# A nanobody against a bacterial carboxymuconolactone decarboxylase family protein

Target sequence: MNNRYATHTQALIDAVLNSPGETDPGLRHAVEARSAQLSGRPSQHAGHVPQELVPYLKKVALHAYRTTDNDFEALRGVGYSEDEIFELTLSAALGAGMARLECGLAALKGGQDAASED

Starting nanobody, numbered sequentially along the chain: EVQLVESGGGLVQPGGSLRLSCAASGFTVSRKIMSWVRQAPGKGLEWIGRILANGSTDYNPSLKSLVTISRDNSKNTLYLQMNSLRAEDTATYYCARALIYYGESGLYLSGMHYWGQGTTVTVSS

The two are predicted to dock like this:
Amino acid sequence: MNNRYATHTQALIDAVLNSPGETDPGLRHAVEARSAQLSGRPSQHAGHVPQELVPYLKKVALHAYRTTDNDFEALRGVGYSEDEIFELTLSAALGAGMARLECGLAALKGGQDAASED
Amino acid sequence: EVQLVESGGGLVQPGGSLRLSCAASGFTVSRKIMSWVRQAPGKGLEWIGRILANGSTDYNPSLKSLVTISRDNSKNTLYLQMNSLRAEDTATYYCARALIYYGESGLYLSGMHYWGQGTTVTVSS
Repeated sequence: MNNRYATHTQALIDAVLNSPGETDPGLRHAVEARSAQLSGRPSQHAGHVPQELVPYLKKVALHAYRTTDNDFEALRGVGYSEDEIFELTLSAALGAGMARLECGLAALKGGQDAASED
Repeated sequence: EVQLVESGGGLVQPGGSLRLSCAASGFTVSRKIMSWVRQAPGKGLEWIGRILANGSTDYNPSLKSLVTISRDNSKNTLYLQMNSLRAEDTATYYCARALIYYGESGLYLSGMHYWGQGTTVTVSS
């Protein structure tokens, strides 16, 4: 399936979601999953994220070009550090990117895999 | 060095009230998301609630009517007020500086950032 890219793709996923950082991997995985759900991976088992992140994740997933310094500062105001916000943003971007790739691959297979279904 | 020290636990009768304290050092409590969690004997961790830097609070829906989280910024101290205590509230209580959130299957800890050794509350006649 994507075996020739599997090592590079897995290394990217591991670096973003699992590497030590200011955020825990559990939260980064939840953010990735929620962002992926918003971007076309309609799984009902996407992880829960803290409520204050939801508007930001919607913006990153659906309207990333509209992200502004005000969005960043709003998260700082509720207690997220700059490094935490950066790590969560990367996790959201990964989820959005991978979900779009999955939807595209499903369309090429003529719908045999229902990867983009709810 | 980040440290969190809980205190104020002890024996209390059913229906009683208790205020727990969490003294923080090495960071400013009012600039971070802070949480309270508890662990009853033989049970997993249960999220009680959190306070955000802007002062907003969120609580576990099943505990919302019984608890209040507050802080005193001049003392760099977080508080948990508990009322109408029941035997089932017997637990070790922890404060934490961690990205903790309430998930589909209950409490999800986003990691072991910083939390204290806990203070034990026993609710008994």

All structures and binding effects described here are computed predictions, and none has been measured.

## The CDR2 and CDR3 loops

The first design changes nanobody asparagine 54 to methionine and tyrosine 101 to glutamine. Asn54 only grazes target Gly77 and Val78, while Tyr101 rests against target Leu27, His48 and Pro50. The pair scores far below the starting nanobody, which remains the current lead. No reliable pose emerges; losing the aromatic ring is a plausible cost, but either substitution could be responsible.

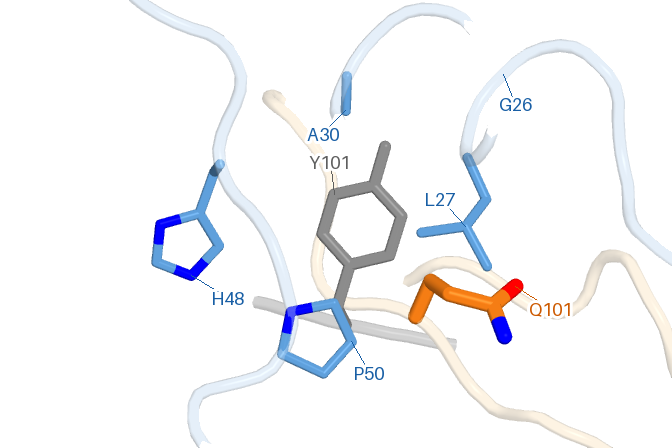
Tyrosine 101 to glutamine near target Leu27, His48 and Pro50, with the old side chain gray, the new one orange and target residues blue. The close-ups each come from a single predicted structure, whose polar contacts are dashed; the text follows the consensus of the predictions, so the two can differ.

Serine 105 to glutamate alters a CDR3 residue that has no lasting contact with the target. The design ranks level with the lead and is not kept. The glutamate finds no partner either.

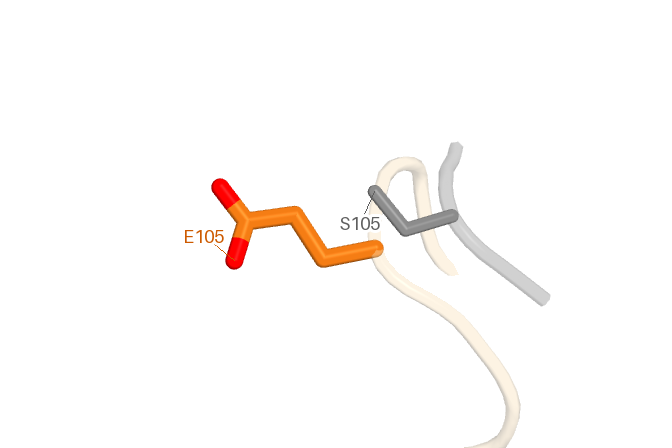
Serine 105 to glutamate, with no target residue near enough to draw.

Asparagine 54 to phenylalanine revisits the light contact with target Gly77 and Val78. The modelled interaction gets much weaker, and the nanobody cannot be placed with confidence. This position may not tolerate a large hydrophobic side chain, which would also fit the methionine result.

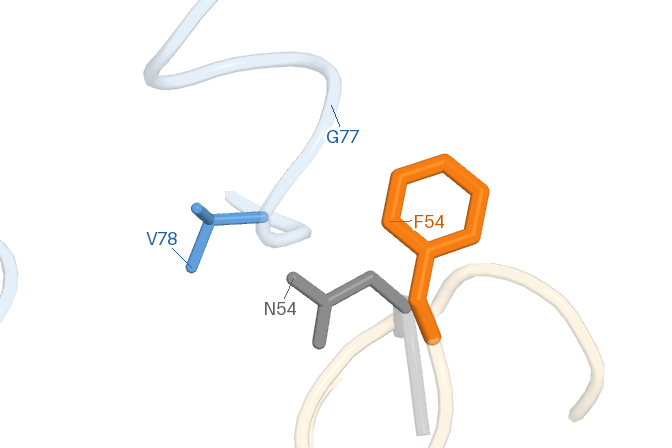
Asparagine 54 to phenylalanine beside target Gly77 and Val78.

Next, tyrosine 101 to serine removes the ring from target Leu27, His48 and Pro50, while histidine 113 to leucine replaces a residue that skims target Asp24. This design ranks far lower and has no dependable pose. Both designs with a smaller polar residue at 101 have now fared badly, though each carries a second substitution.

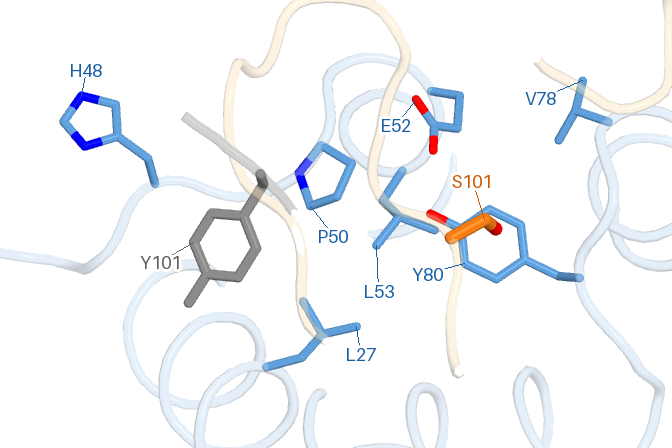
Tyrosine 101 to serine, overlaid on the earlier pose, among target residues including Leu27, His48 and Pro50.

## Around target Val78 and His48

Arginine 31 to tyrosine comes with leucine 52 to isoleucine. Arg31, in CDR1, lies near the similarly charged target Arg76, and Leu52, in CDR2, leans on target Val78. The result is expected to be a much weaker binder. Its placement is uncertain, and any relief of charge repulsion is evidently outweighed.

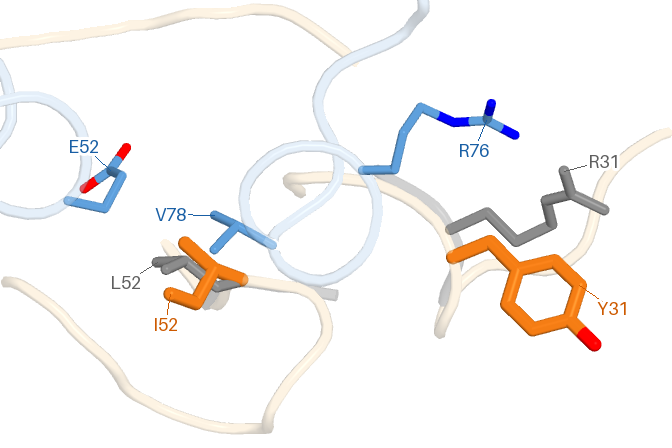
Arginine 31 to tyrosine and leucine 52 to isoleucine, with target Glu52, Arg76 and Val78.

Another design combines alanine 53 to lysine with glycine 103 to alanine. Ala53 sits against target Val78, their backbones joined by a hydrogen bond, whereas Gly103 just brushes target His48. It scores below the lead, without a trustworthy pose. A long, charged side chain might disturb that close backbone pairing, although the change at 103 could also contribute.

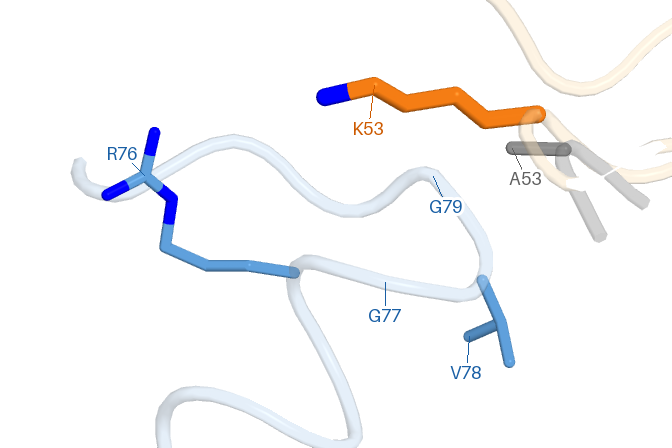
Alanine 53 to lysine alongside target Arg76 through Gly79.

Glutamate 104 to serine shortens a CDR3 side chain lying against target His48. The ranking is essentially unchanged, and the lead stays. Serine keeps the histidine contact, so the negative charge seems dispensable. Elsewhere, nanobody Asp58 no longer sits near the like charge of target Glu52, with no evident benefit.

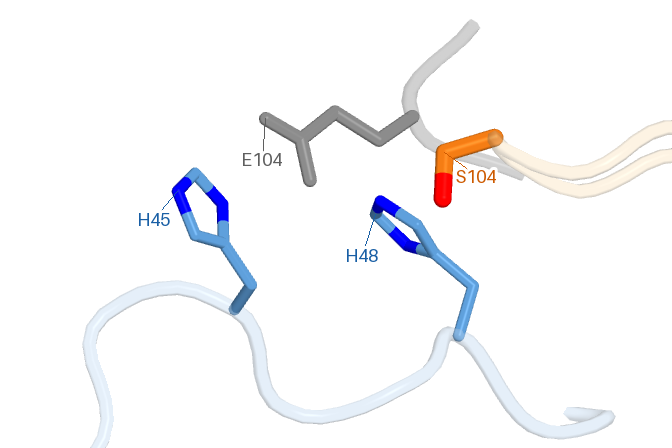
Glutamate 104 to serine near target His45 and His48.

Leucine 52 to isoleucine returns, now with glycine 103 to lysine, altering the packing against target Val78 and the faint touch on target His48. The design ranks far below the lead and yields no credible pose. Isoleucine branches closer to the backbone than leucine and may fit Val78 poorly, but neither design containing it tests it alone.

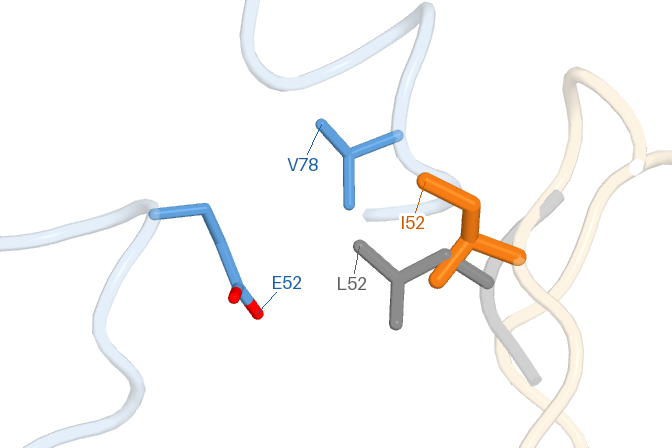
Leucine 52 to isoleucine beside target Glu52 and Val78.

## The surface around target Tyr80

Leucine 99 to methionine changes a CDR3 residue that presses against target Tyr80. The modelled interaction holds about steady, and the substitution is not carried forward. Methionine reaches target Leu27 and Pro50 instead, apparently trading one hydrophobic contact for comparable packing nearby.

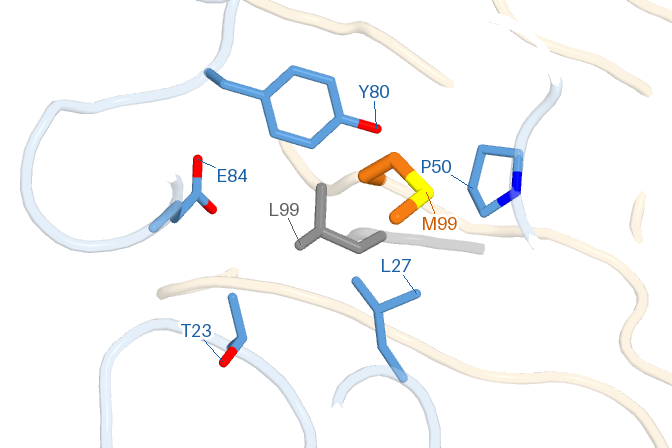
Leucine 99 to methionine among target residues including Leu27, Pro50 and Tyr80.

Isoleucine 33 to phenylalanine is paired with leucine 52 to tyrosine. Ile33 covers target Gly79 and Tyr80, next to Leu52 on target Val78. This nanobody is expected to bind much more weakly. There is no reliable structure to inspect, but one or both rings may be too bulky for sites that accommodate aliphatic side chains.

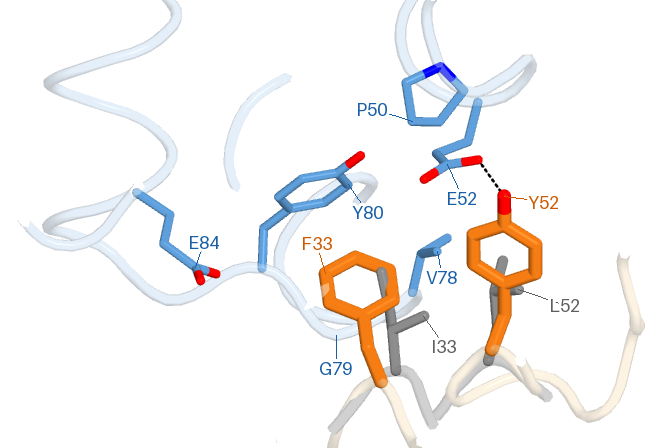
Isoleucine 33 to phenylalanine and leucine 52 to tyrosine near target Val78, Gly79 and Tyr80.

## CDR3 between target His48 and Glu22

Tyrosine 102 to proline replaces a residue in only marginal contact with target His48. The design scores above the starting nanobody and becomes the current lead. Proline itself hardly meets the target, but nanobody Tyr108 now lies against target Leu27 and hydrogen-bonds to the His48 backbone, and the backbone of nanobody Leu109 bonds to target Asp24. Tyr101 gives up its Leu27 contact, and nanobody Asp58 is no longer close to target Glu52. Proline restricts backbone rotation, so it probably favors a loop shape that presents these other residues well.

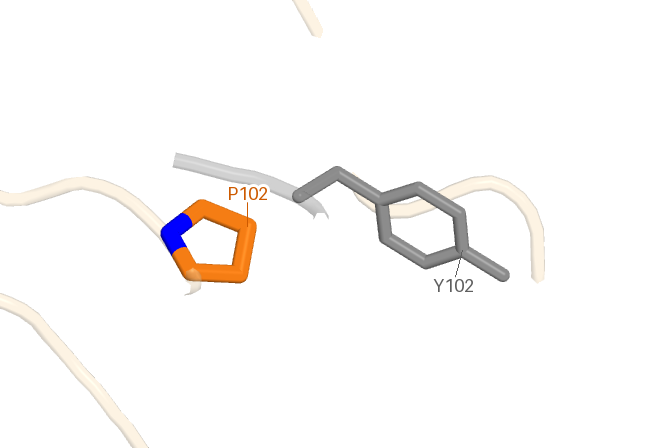
Tyrosine 102 to proline, with no target residue within drawing range.

On this new lead, leucine 109 to tyrosine is combined with methionine 112 to lysine. Leu109 makes the backbone hydrogen bond to target Asp24, and Met112 rests on target Glu22. The design ranks about the same and is set aside. Tyr109 lies against Asp24 with a backbone-to-backbone bond, and Lys112 adds a salt bridge to its Glu22 packing. These contacts alone do not explain the lack of gain.

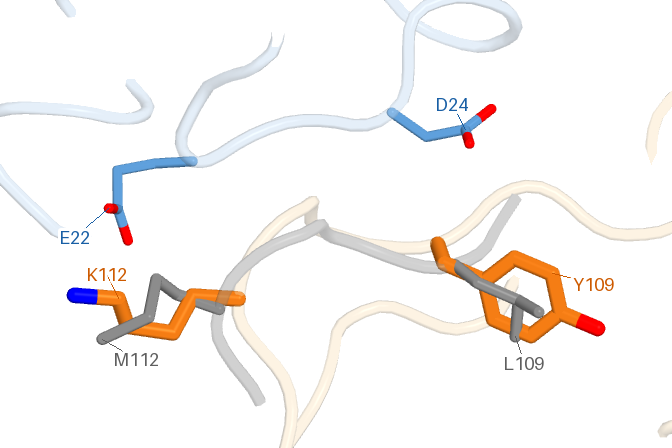
Leucine 109 to tyrosine and methionine 112 to lysine, with target Glu22 and Asp24.

Proline 102 to glutamine again alters the position that skims target His48. The modelled interaction becomes far weaker. Glutamine touches His48 just as lightly, but Tyr108 loses both its Leu27 packing and its hydrogen bond to His48, while Tyr101 returns to Leu27. This reversal supports the idea that proline acts through loop shape.

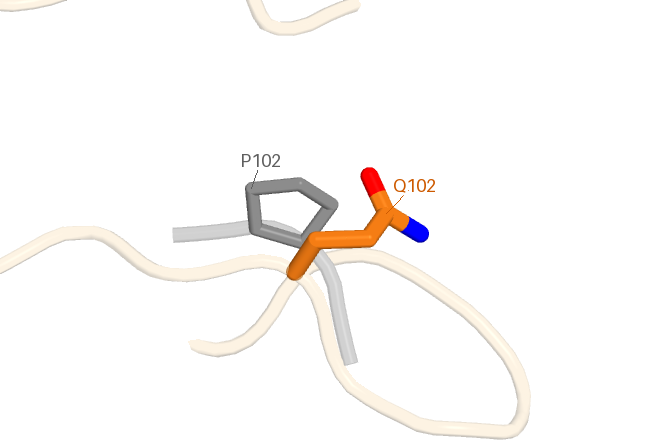
Proline 102 to glutamine, with the earlier nanobody overlaid on the new pose and no target residue close enough to show.

Glycine 111 to valine changes a residue whose backbone hydrogen-bonds to that of target Glu22. It scores far below the lead, and no convincing pose remains. A branched side chain may crowd this close approach or forbid a backbone conformation open to glycine.

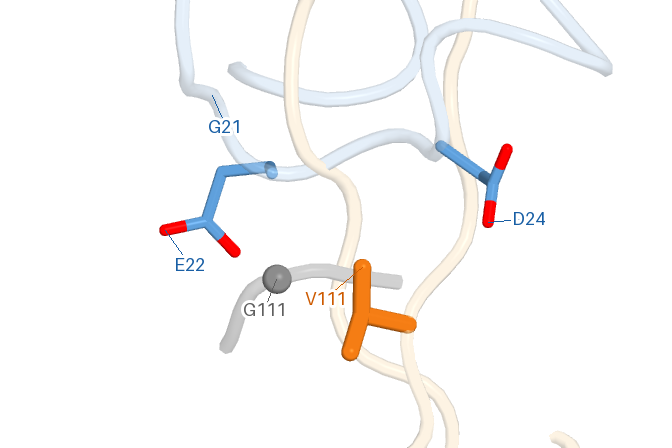
Glycine 111 to valine, overlaid on the earlier pose, near target Gly21, Glu22 and Asp24.

Serine 105 to glutamate now joins methionine 112 to lysine. Ser105 has no steady partner, while Met112 lies against target Glu22. This design is expected to be a stronger binder and becomes the current lead, keeping Pro102. Glu105 stays free of the target, and Lys112 both packs against Glu22 and forms a salt bridge with it, although the Gly111 backbone bond is lost. The charge pair is the likeliest explanation, but neither substitution is tested alone on the proline background.

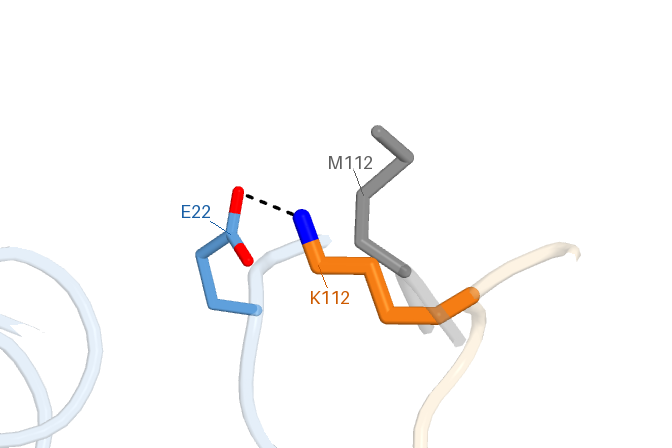
Methionine 112 to lysine beside target Glu22.

Tyrosine 101 to valine replaces a ring that now spans target His48, Val49 and Pro50. The design ranks much lower. Valine reaches only Pro50, suggesting that hydrophobic character is not enough and that this surface needs the breadth of the ring. The earlier glutamine and serine designs fit that reading.

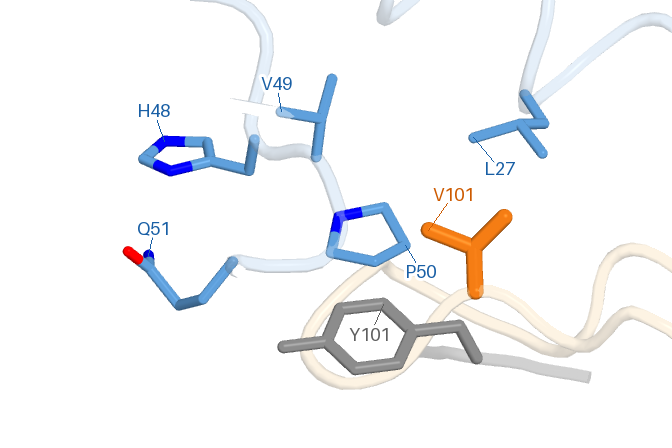
Tyrosine 101 to valine near target His48, Val49 and Pro50.

Leucine 109 to tyrosine is then made alone, at the residue whose backbone bonds to target Asp24. The modelled interaction gets much weaker. Tyr109 merely grazes target Asp24 and Leu27, Tyr108 loses its Asp24 packing and its bond to His48, and Lys112 stops packing against Glu22. A restored Gly111 bond and a new contact between Leu99 and target Pro50 do not compensate. The larger ring seems to unsettle its neighbors, and it may have masked a benefit from lysine when the two were paired earlier.

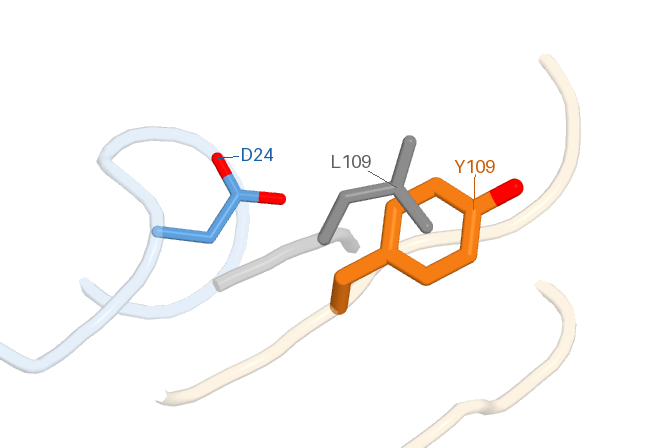
Leucine 109 to tyrosine beside target Asp24.

## The whole interface

The best design carries tyrosine 102 to proline, serine 105 to glutamate and methionine 112 to lysine. It ranks far above the starting nanobody, and its interface is predicted with moderate confidence.

Final sequence: EVQLVESGGGLVQPGGSLRLSCAASGFTVSRKIMSWVRQAPGKGLEWIGRILANGSTDYNPSLKSLVTISRDNSKNTLYLQMNSLRAEDTATYYCARALIYPGEEGLYLSGKHYWGQGTTVTVSS

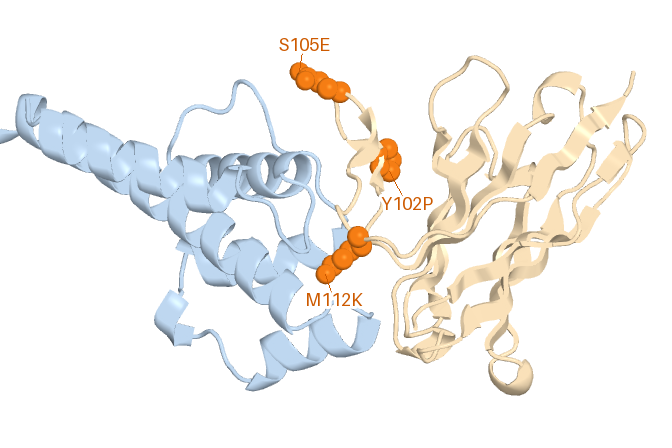
The final complex, with the target pale blue, the nanobody pale orange and the side chains that differ from the start as orange spheres.

Against target Val78 through Tyr80, the predictions favor aliphatic nanobody residues: Ile33, Leu52, Leu99 (where methionine is tolerated) and a small Ala53 with its backbone hydrogen bond. Nearby, nanobody Arg50 forms a salt bridge with target Glu52, although no design tests its importance.

In CDR3, they favor a broad aromatic ring at 101 over target His48 through Pro50, and proline at 102, which appears to bring Tyr108 onto target Asp24, Gly26 and Leu27. The acidic target residues Asp24 and Glu22 are met by hydrogen bonds from Leu109 and Ser110 and by a positive charge at 112, favored here together with Glu105.

The predictions disfavor phenylalanine at 54, valine at 101 or 111, glutamine at 102 and tyrosine at 109. Paired substitutions also argue, less directly, against adding bulk or changing branching at 33, 52 and 53.